# Substitutions in a minibinder against L-serine deaminase

The target is bacterial L-serine deaminase.

Target sequence: MSILDIIGPVMIGPSSSHTAGAVRLGLLATSILGSKPVKAEIYLHGSFAETYKGHGTDMALLAGLMGWLPDDERIPQADRYAEKNGLEYSYHKIDLGNKAHPNTVFFKLTAANGARCDIVGSSVGGGQVQVTEIDGFPVELTGRLPAILTVHIDTRGVIALVTSTLANAGVNIATMRLFRSDKGGMASMVIECDEAVPQEIINLISALQQIESVRFIASVL

Starting binder sequence: SNPRHFFQIARPLLRAMGLSDENLAKFAQEADAFIAEYIRRGGRMTPADSERILEIVKKFMRRAR

Structure prediction before any mutation:
């Protein structure tokens, strides 16, 4: 009897909400990066750190980073496909403290063009996910809706310029979360929208003097 | 999208940034000139066109405030 016979049902792909959440975390991280990574350092916290090895969480995270959906039958062999496709990956344990969700992952991702992104996200139950940090900036992002992320200078009127531009472009705001380091310092803002934001509008917002960066994040659900 | 729609979105943004009425009129002139040339070339947006329409707006952003 081979190991494949023992794990046969797992080879059809994950059906549990726990495994689906891990796949969706990888998917959302890839959407935030803007492309599939060529390098991924994966730091696992809490329950993820204790249970990831084998054919469960570790393969699901890697599958999501390769753009696979939670029901993909290839998930149990995600490591083989990652290596075949030239994705360099590594798993590490990390302690993010008692306030972090027990199913938290910290991704350090590198794209083919050299762009890098550091992402903290959690699988919060029922297949639901939440990203709480991007490149050291606090955020709240679920991947349910199209979104934009701005990093900007906390100055009078910058939020009004961004939101009115979206409105004039026919984009309706569903949710808006803003975090800042200090009054007048750097701030991060996630705007979840009912519509995808066209690239020309992203470029227009990016041209504002107060905007350090803006990116569009496609929905993953 | 098309360049007319893009400039229609950009104009209220420039006004909100404090661009004067005189410079808004100059912006409209440059936008109209681009649209006329774009139509003359068959009305297809190229990547170069996308860069050019943004550069027009950036030029007038620098004149705001």
């Amino acid at each position: 009897m081979s190991i494949l016979d023992i794990i046969g049902p797992v080879m059809i792909g994950p059906s549990s909400s726990h495994t689906a959440g891990a796949v969706r975390l990888g998917l959302l991280a890839t959407s935030i990066l803007g492309s599939k990574p060529v390098k991924a350092e994966i730091y696992l916290h809490g329950s993820f750190a204790e249970t990831y090895k084998g054919h469960g969480t570790d393969m699901a995270l890697l599958a999501g980073l390769m753009g696979w959906l939670p029901d993909d039958e290839r998930i149990p062999q995600a490591d083989r496909y990652a290596e075949k496709n030239g994705l360099e990956y590594s798993y590490h344990k990390i302690d993010l403290g008692n306030k972090a969700h027990p199913n938290t992952v910290f991704f350090k991702l590198t794209a083919a063009n050299g762009a890098r992104c550091d992402i903290v996200g959690s699988s919060v139950g029922g297949g639901q996910v939440q990203v709480t940090e991007i490149d050291g900036f606090p955020v709240e992002l679920t991947g349910r809706l199209p979104a934009i992320l701005t990093v900007h200078i906390d100055t009078r009127g910058v939020i009004a310029l961004v939101t009115s531009t979206l409105a004039n472009a026919g984009v309706n705001i569903a949710t808006m979360r803003l975090f800042r380091s200090d009054k007048g310092g750097m701030a991060s803002m996630v705007i979840e929208c009912d519509e995808a934001v066209p690239q020309e509008i992203i470029n227009l917002i990016s041209a504002l003097q107060q905007i350090e960066s803006v990116r569009f994040i496609a929905s993953v659900l | 999208s098309n360049p007319r729609h893009f400039f229609q979105i950009a104009r209220p943004l420039l006004r909100a940034m404090g661009l004067s009425d005189e410079n808004l009129a100059k912006f409209a002139q440059e936008a109209d000139a681009f649209i006329a040339e774009y139509i003359r070339r068959g009305g297809r947006m190229t990547p170069a066109d996308s860069e050019r329409i943004l550069e027009i707006v950036k030029k007038f952003m620098r004149r705001a405030r």

All structures and effects on binding described here are computed predictions, not measurements.

## I53P

Binder residue I53 lies in helix 3 and makes no lasting contact with the target. In the model, I53P appears beneficial to binding, and this variant replaces the starting design as the incumbent, the best design so far.

The proline makes no lasting contact either. Elsewhere, binder S1 loses its hydrogen bond to target E200, and binder V57 no longer rests on target L204. These changes do not explain the gain.

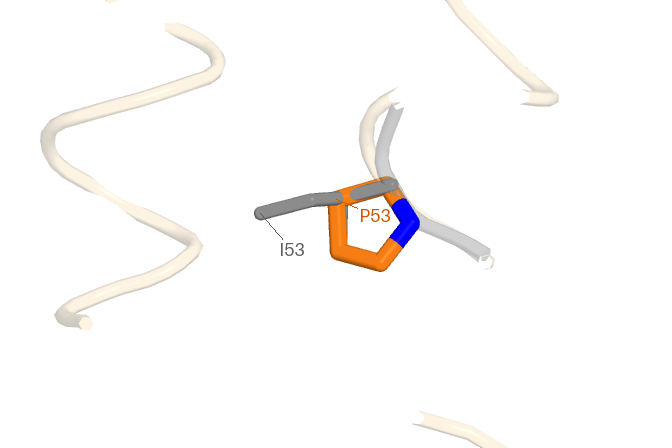
I53P, with the old side chain in gray and the new one in orange; target residues, blue in these close-ups, are too distant to be drawn here. Each close-up shows one of several predicted models, with close polar atoms joined by dashes; some don't hold up in repeat predictions, and the text doesn't count them.

## F6W/P12Y/L13T

In binder helix 1, F6 lies against target E200 and L204, P12 grazes N168, and L13 meets three target leucines, L161, L204 and L208. The predicted consequence of F6W/P12Y/L13T is greatly weakened binding, and the incumbent stays.

The variant cannot be placed reliably on the target. Tryptophan may be too large at position 6, or threonine too short and polar for the leucines, but the three effects cannot be separated.

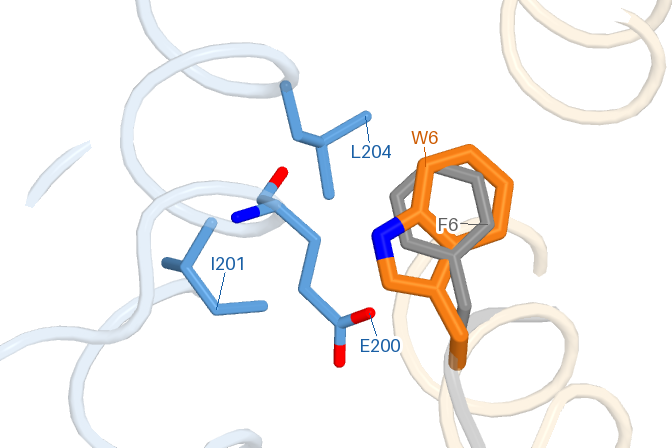
F6W, with the variant laid onto the incumbent's pose, beside target E200, I201 and L204.

## N2D/H5F/I9V

Binder N2, in the opening loop, only brushes target E200. In helix 1, H5 has no persistent contact, while I9 sits against target N168, A169 and I201. The N2D/H5F/I9V variant is predicted to engage the target more strongly than the incumbent does, so all three substitutions are carried forward alongside I53P.

D2 still only brushes E200, and V9 keeps all three of isoleucine's partners. F5 now packs against A169 and I201, and binder P12 settles onto N168. Covering nonpolar surface with a phenyl ring is a plausible source of the gain, although no substitution is tested alone.

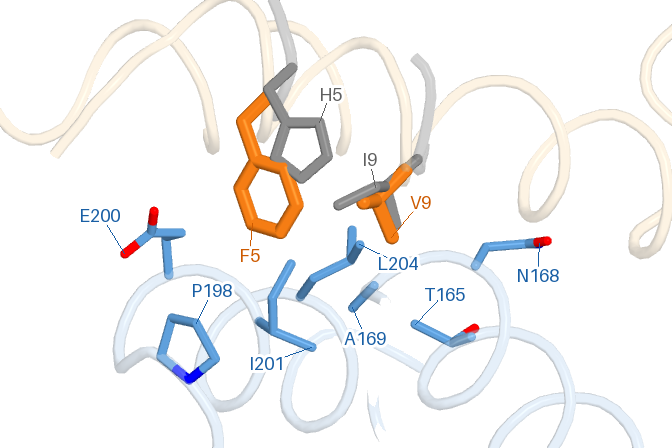
I9V and H5F with target T165, N168, A169, P198, E200, I201 and L204.

## R11F/S50D/R65Q

Binder R11 in helix 1, S50 in helix 3 and R65 at the C-terminus all lack stable target contacts. R11F/S50D/R65Q is instructive because it barely moves predicted binding, and the incumbent is kept.

The new residues also stay clear of the target, which probably explains why a considerable change in charge matters so little.

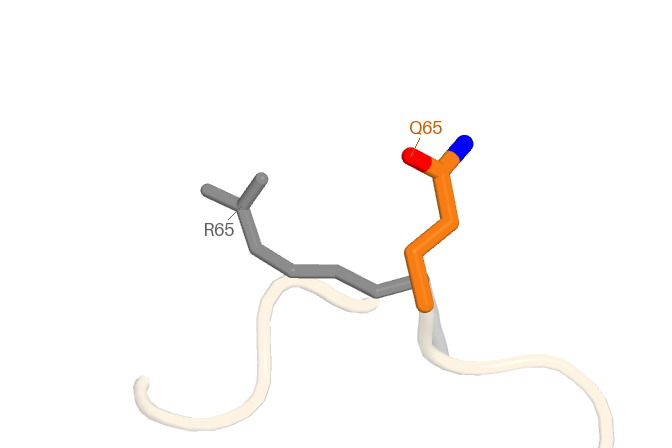
R65Q, with no target residue near enough to draw.

## S1N/F5Y/F6H

Binder S1 skims target E200, F5 covers A169 and I201, and F6 lies on E200 and L204. S1N/F5Y/F6H yields a binder predicted to grip the target far less firmly than the incumbent, and it is set aside.

No dependable pose emerges. Both phenyl rings become more polar, which may make them costlier to bury against nonpolar side chains, but the share of each substitution is unknown.

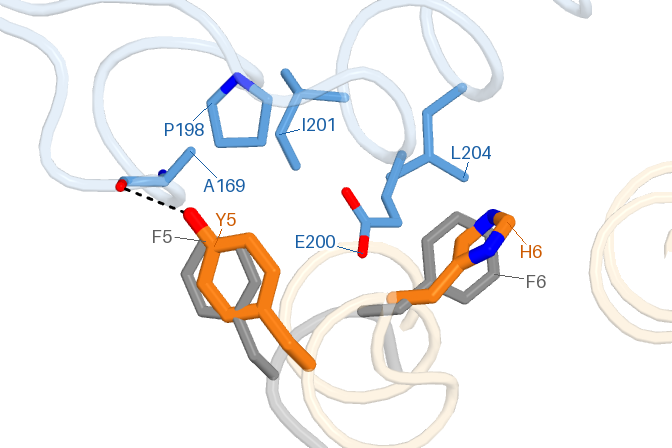
F5Y and F6H with target A169, P198, E200, I201 and L204.

## L13I/A16L/L54F

Binder L13 contacts target L161, L204 and L208, and A16, also in helix 1, just reaches L161. In helix 3, L54 leans on target N203. L13I/A16L/L54F appears highly detrimental to predicted binding and is not retained.

L16 packs against L161, and F54 reaches both N203 and A207. I13, however, leaves the three leucines for the polar target residues S164 and T165. Losing that hydrophobic cluster may outweigh the added contacts, whether the cause is isoleucine's different branching or the extra bulk at the other positions.

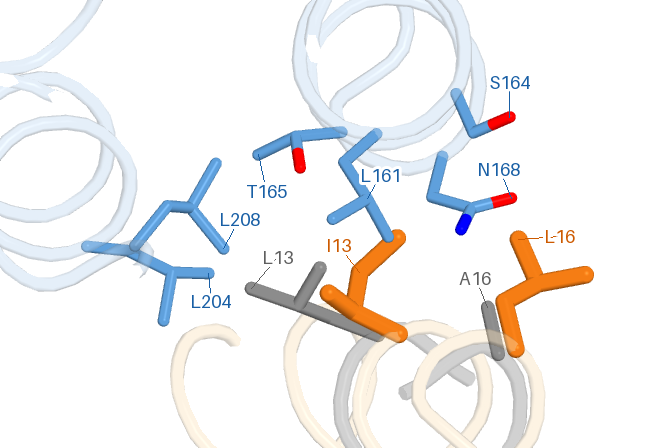
L13I and A16L with target L161, S164, T165, N168, L204 and L208.

## F6L/A10N/L13F

Binder F6, A10 and L13 all converge on target L204, with F6 also touching E200, and L13 touching L161 and L208. The computed consequence of F6L/A10N/L13F is severely weakened binding, so the incumbent stands.

The model finds no convincing placement. Two of the new residues are still hydrophobic, but position 6 shrinks while positions 10 and 13 grow, and together they may spoil the fit around L204.

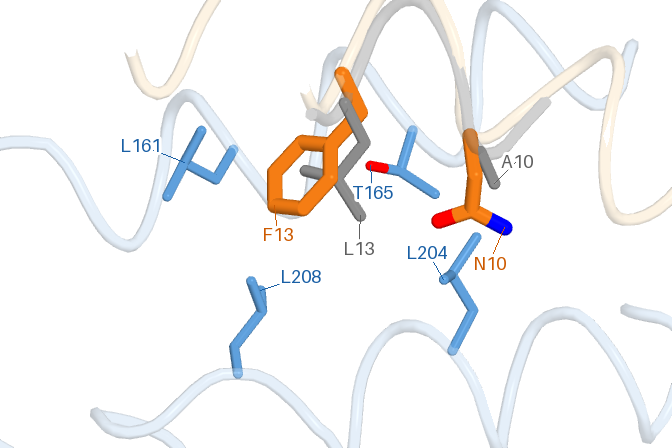
L13F and A10N, with the variant laid onto the incumbent's pose, near target L161, T165, L204 and L208.

## R65Q

Here the binder's terminal R65, which has no steady partner on the target, changes alone. The R65Q variant is predicted to engage the target about as strongly as the incumbent does, and it is not adopted.

Q65 makes only glancing contact with target Q209. The terminal positive charge seems dispensable, in agreement with R11F/S50D/R65Q.

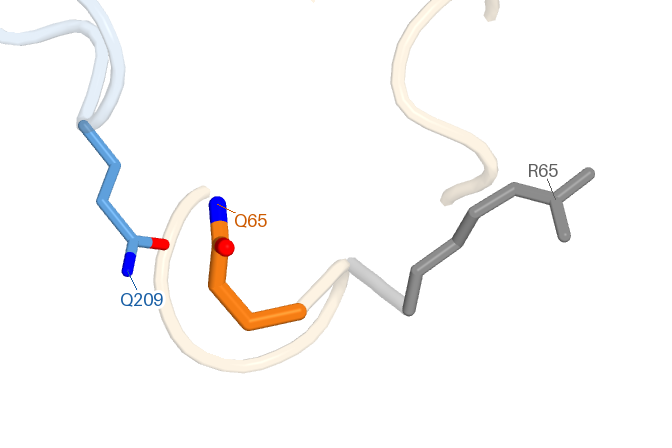
R65Q beside target Q209.

## M17I

Binder M17, in helix 1, spans target L161 and L208. M17I merits attention because it leaves modelled binding essentially unchanged. Methionine stays.

The shorter isoleucine keeps L161 but loses L208, and binder P12 loses its packing on target N168. A nonpolar contact with L161 may be enough at this position.

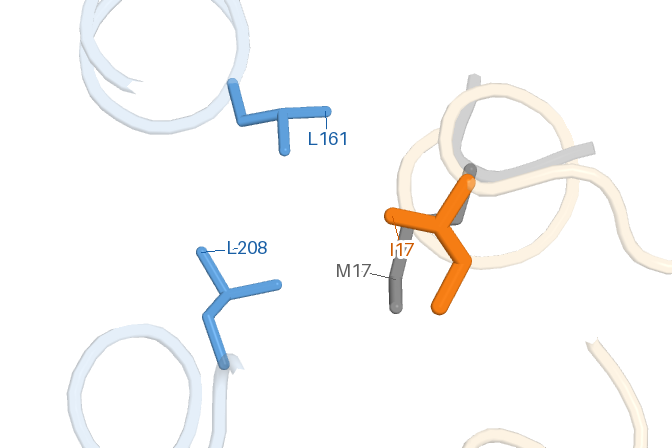
M17I with target L161 and L208.

## P12D

Binder P12 rests against target N168. P12D yields a binder expected to grip the target about as firmly as the incumbent, which remains in place.

D12 keeps the contact with N168, although binder V9 loses its own. The polar amide of asparagine is probably a tolerant neighbor for a charged side chain.

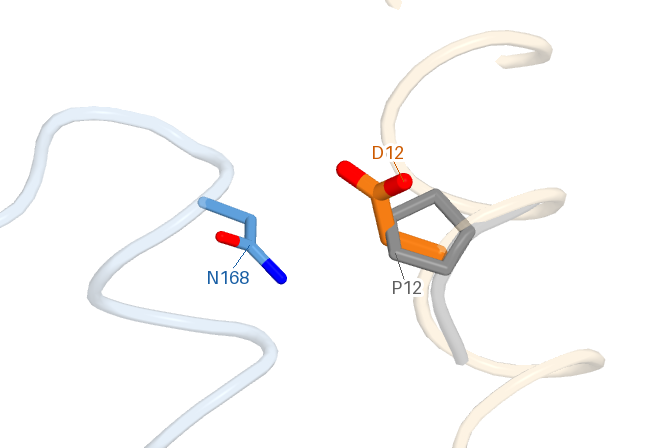
P12D beside target N168.

## V9Y/L13Q/M61V

Binder V9 contacts target N168, A169 and I201, L13 sits among the three target leucines, and M61 in helix 3 touches target A207. In the prediction, V9Y/L13Q/M61V appears very damaging to binding, and it is dropped.

The variant has no reliable bound pose. Tyrosine could crowd a site that accepts valine and isoleucine, glutamine brings a polar group to the leucines, and valine may fall short of A207. Any of these could contribute.

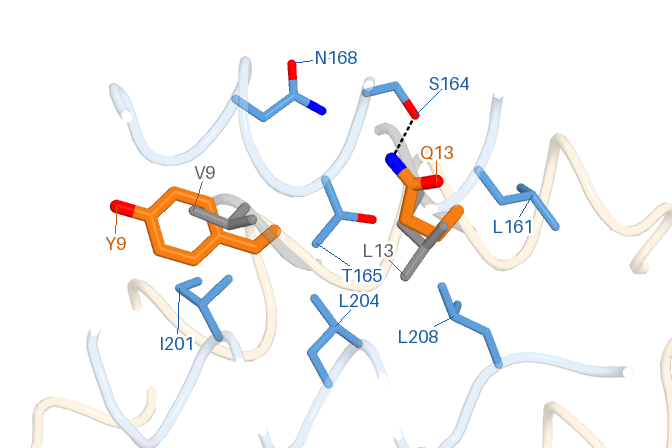
L13Q and V9Y with target L161, S164, T165, N168, I201, L204 and L208.

## Q29R

Binder Q29 belongs to helix 2 and has no sustained target contact. The predicted consequence of Q29R is preserved binding, and the incumbent is unchanged.

The arginine finds no partner either, so its charge is presumably too remote to matter.

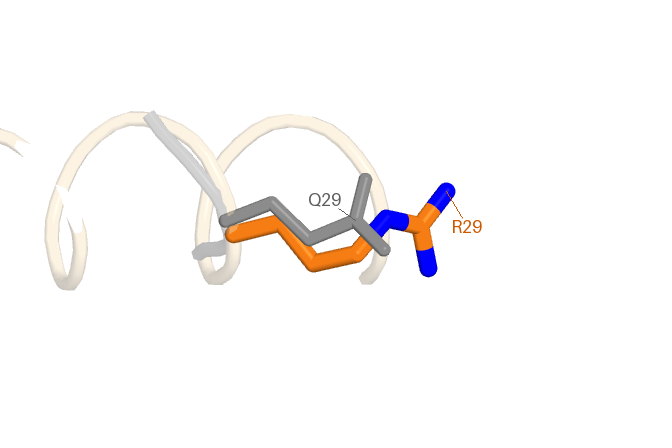
Q29R, with no target residue within drawing range.

## F6H

Binder F6, which lies against target E200 and L204, now changes on its own. The F6H variant is predicted to engage the target less strongly than the incumbent does, so phenylalanine is retained.

H6 touches the same two residues, but the packing around L204 shifts: binder V9 and V57 gain contact with it, while L13 loses contact. The smaller, more polar ring probably covers this leucine less well. The loss is milder than with S1N/F5Y/F6H, suggesting that S1N, F5Y or both add to the damage there.

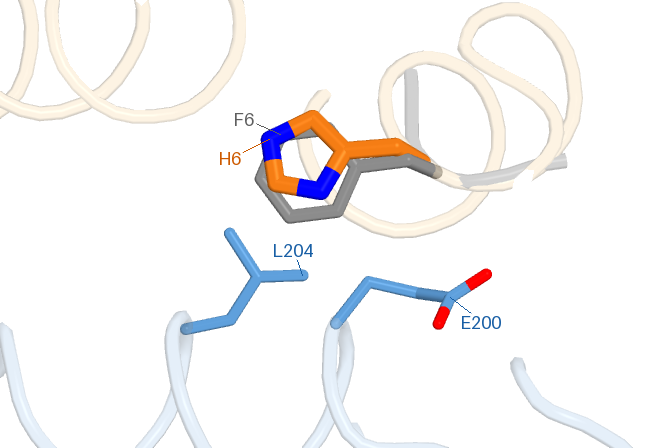
F6H with target E200 and L204.

## A10R

The methyl group of binder A10 sits against target L204. A10R is informative because it sharply impairs predicted binding, and it is not carried forward.

This single substitution leaves the model without a credible pose. A long, charged side chain probably cannot fit where helix 1 approaches L204 so closely. By the same reasoning, asparagine at this position may contribute to the loss with F6L/A10N/L13F.

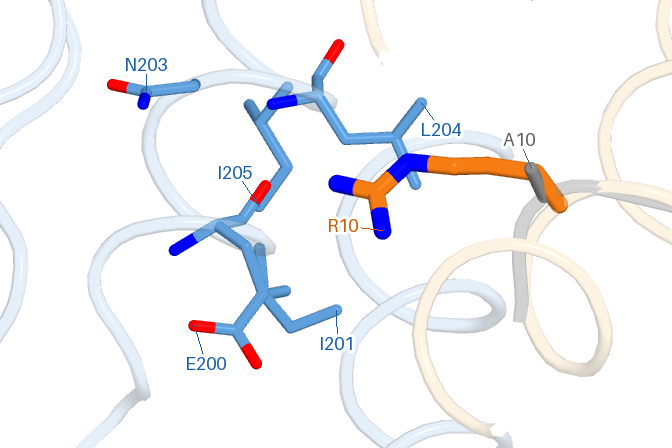
A10R, with the variant laid onto the incumbent's pose, near target E200, I201, N203, L204 and I205.

## P12A

This variant returns to binder P12, the neighbor of target N168. P12A yields a binder whose computed grip on the target is about as firm as the incumbent's, and proline stays.

Alanine maintains the N168 contact, so the proline ring seems unnecessary for it. Binder R65 also gains a hydrogen bond to target Q209, with no evident net benefit.

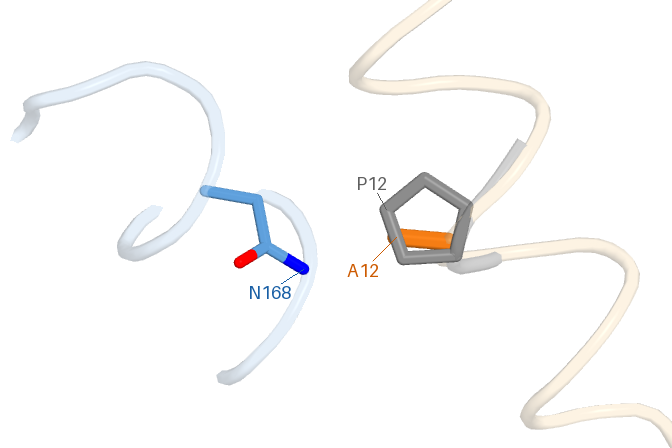
P12A beside target N168.

## P12N

Binder P12, in contact with target N168, is next exchanged for a polar amide. P12N appears inconsequential for predicted binding, and the incumbent holds.

N12 likewise packs against N168. The position seems indifferent to polarity among fairly small residues, while the effect of the bulky tyrosine in F6W/P12Y/L13T remains unresolved.

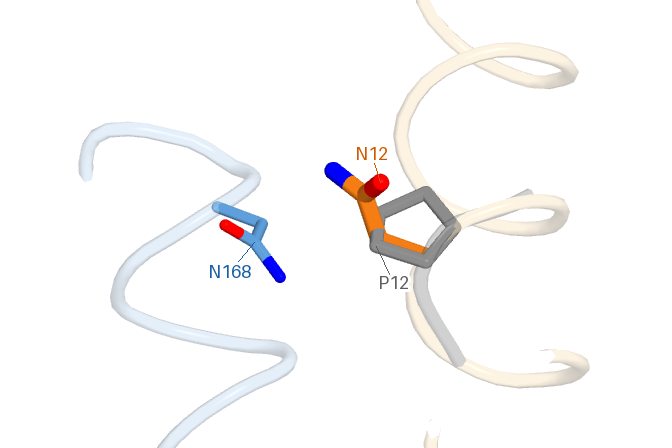
P12N beside target N168.

## L54Q

Binder L54 leans from helix 3 onto target N203. The modelled consequence of L54Q is weakened binding, so leucine is kept.

Q54 still packs against N203 and adds a hydrogen bond to the backbone of target E200. That bond may not repay the cost of taking an amide out of water, and leucine may also support the binder's own packing better.

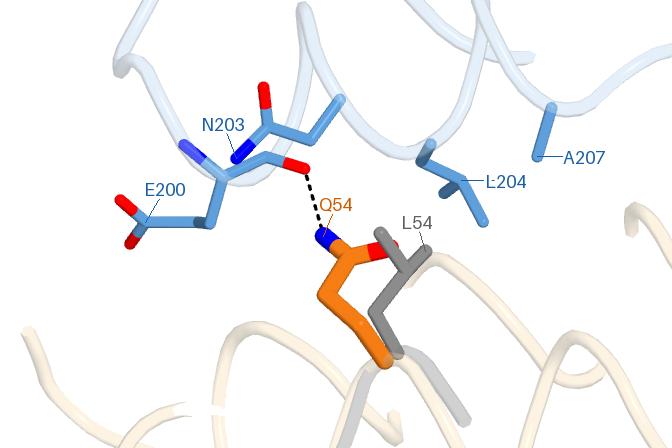
L54Q with target E200, N203, L204 and A207.

## The resulting design

The best design overall carries N2D/H5F/I9V/I53P. It is predicted to bind far better than the starting design, and its interface is modelled with confidence.

Final binder sequence: SDPRFFFQVARPLLRAMGLSDENLAKFAQEADAFIAEYIRRGGRMTPADSERPLEIVKKFMRRAR

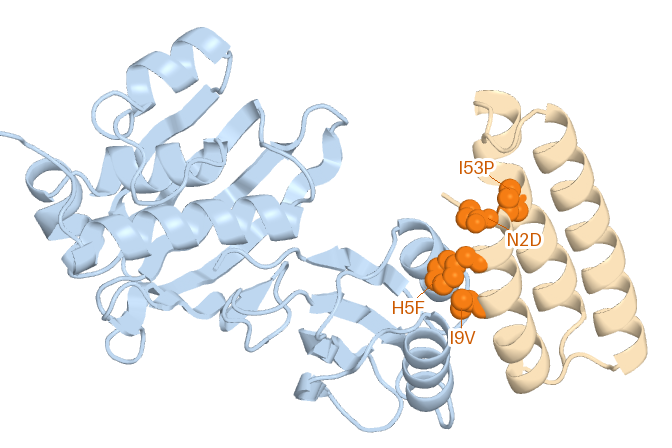
The final complex, with the target in pale blue, the binder in pale orange and the side chains that differ from the start as orange spheres.

## What this target wants from a binder

The predictions favor a close, largely hydrophobic fit between binder helix 1 and the target surface around L204. The clearest evidence supports phenylalanine over histidine at binder position 6 and alanine over arginine at position 10. Leucine at position 13 bridges target L161, L204 and L208. Every variant that replaces it fares far worse, although each also carries other substitutions.

Binder F5 and a compact aliphatic residue at position 9 cover target A169 and I201, and methionine or isoleucine serves at position 17. In helix 3, leucine is favored over glutamine at position 54, while K58 and M61 rest on target A207. Proline at position 53 helps for reasons the contacts do not reveal. Position 12 accepts proline, alanine, aspartate or asparagine, and positions 11, 29, 50 and 65 tolerate the changes tried.

The predictions argue against bulk and charge at position 10, against making the side chains around L204 more polar, and against trading a well-placed leucine for the sake of an extra hydrogen bond.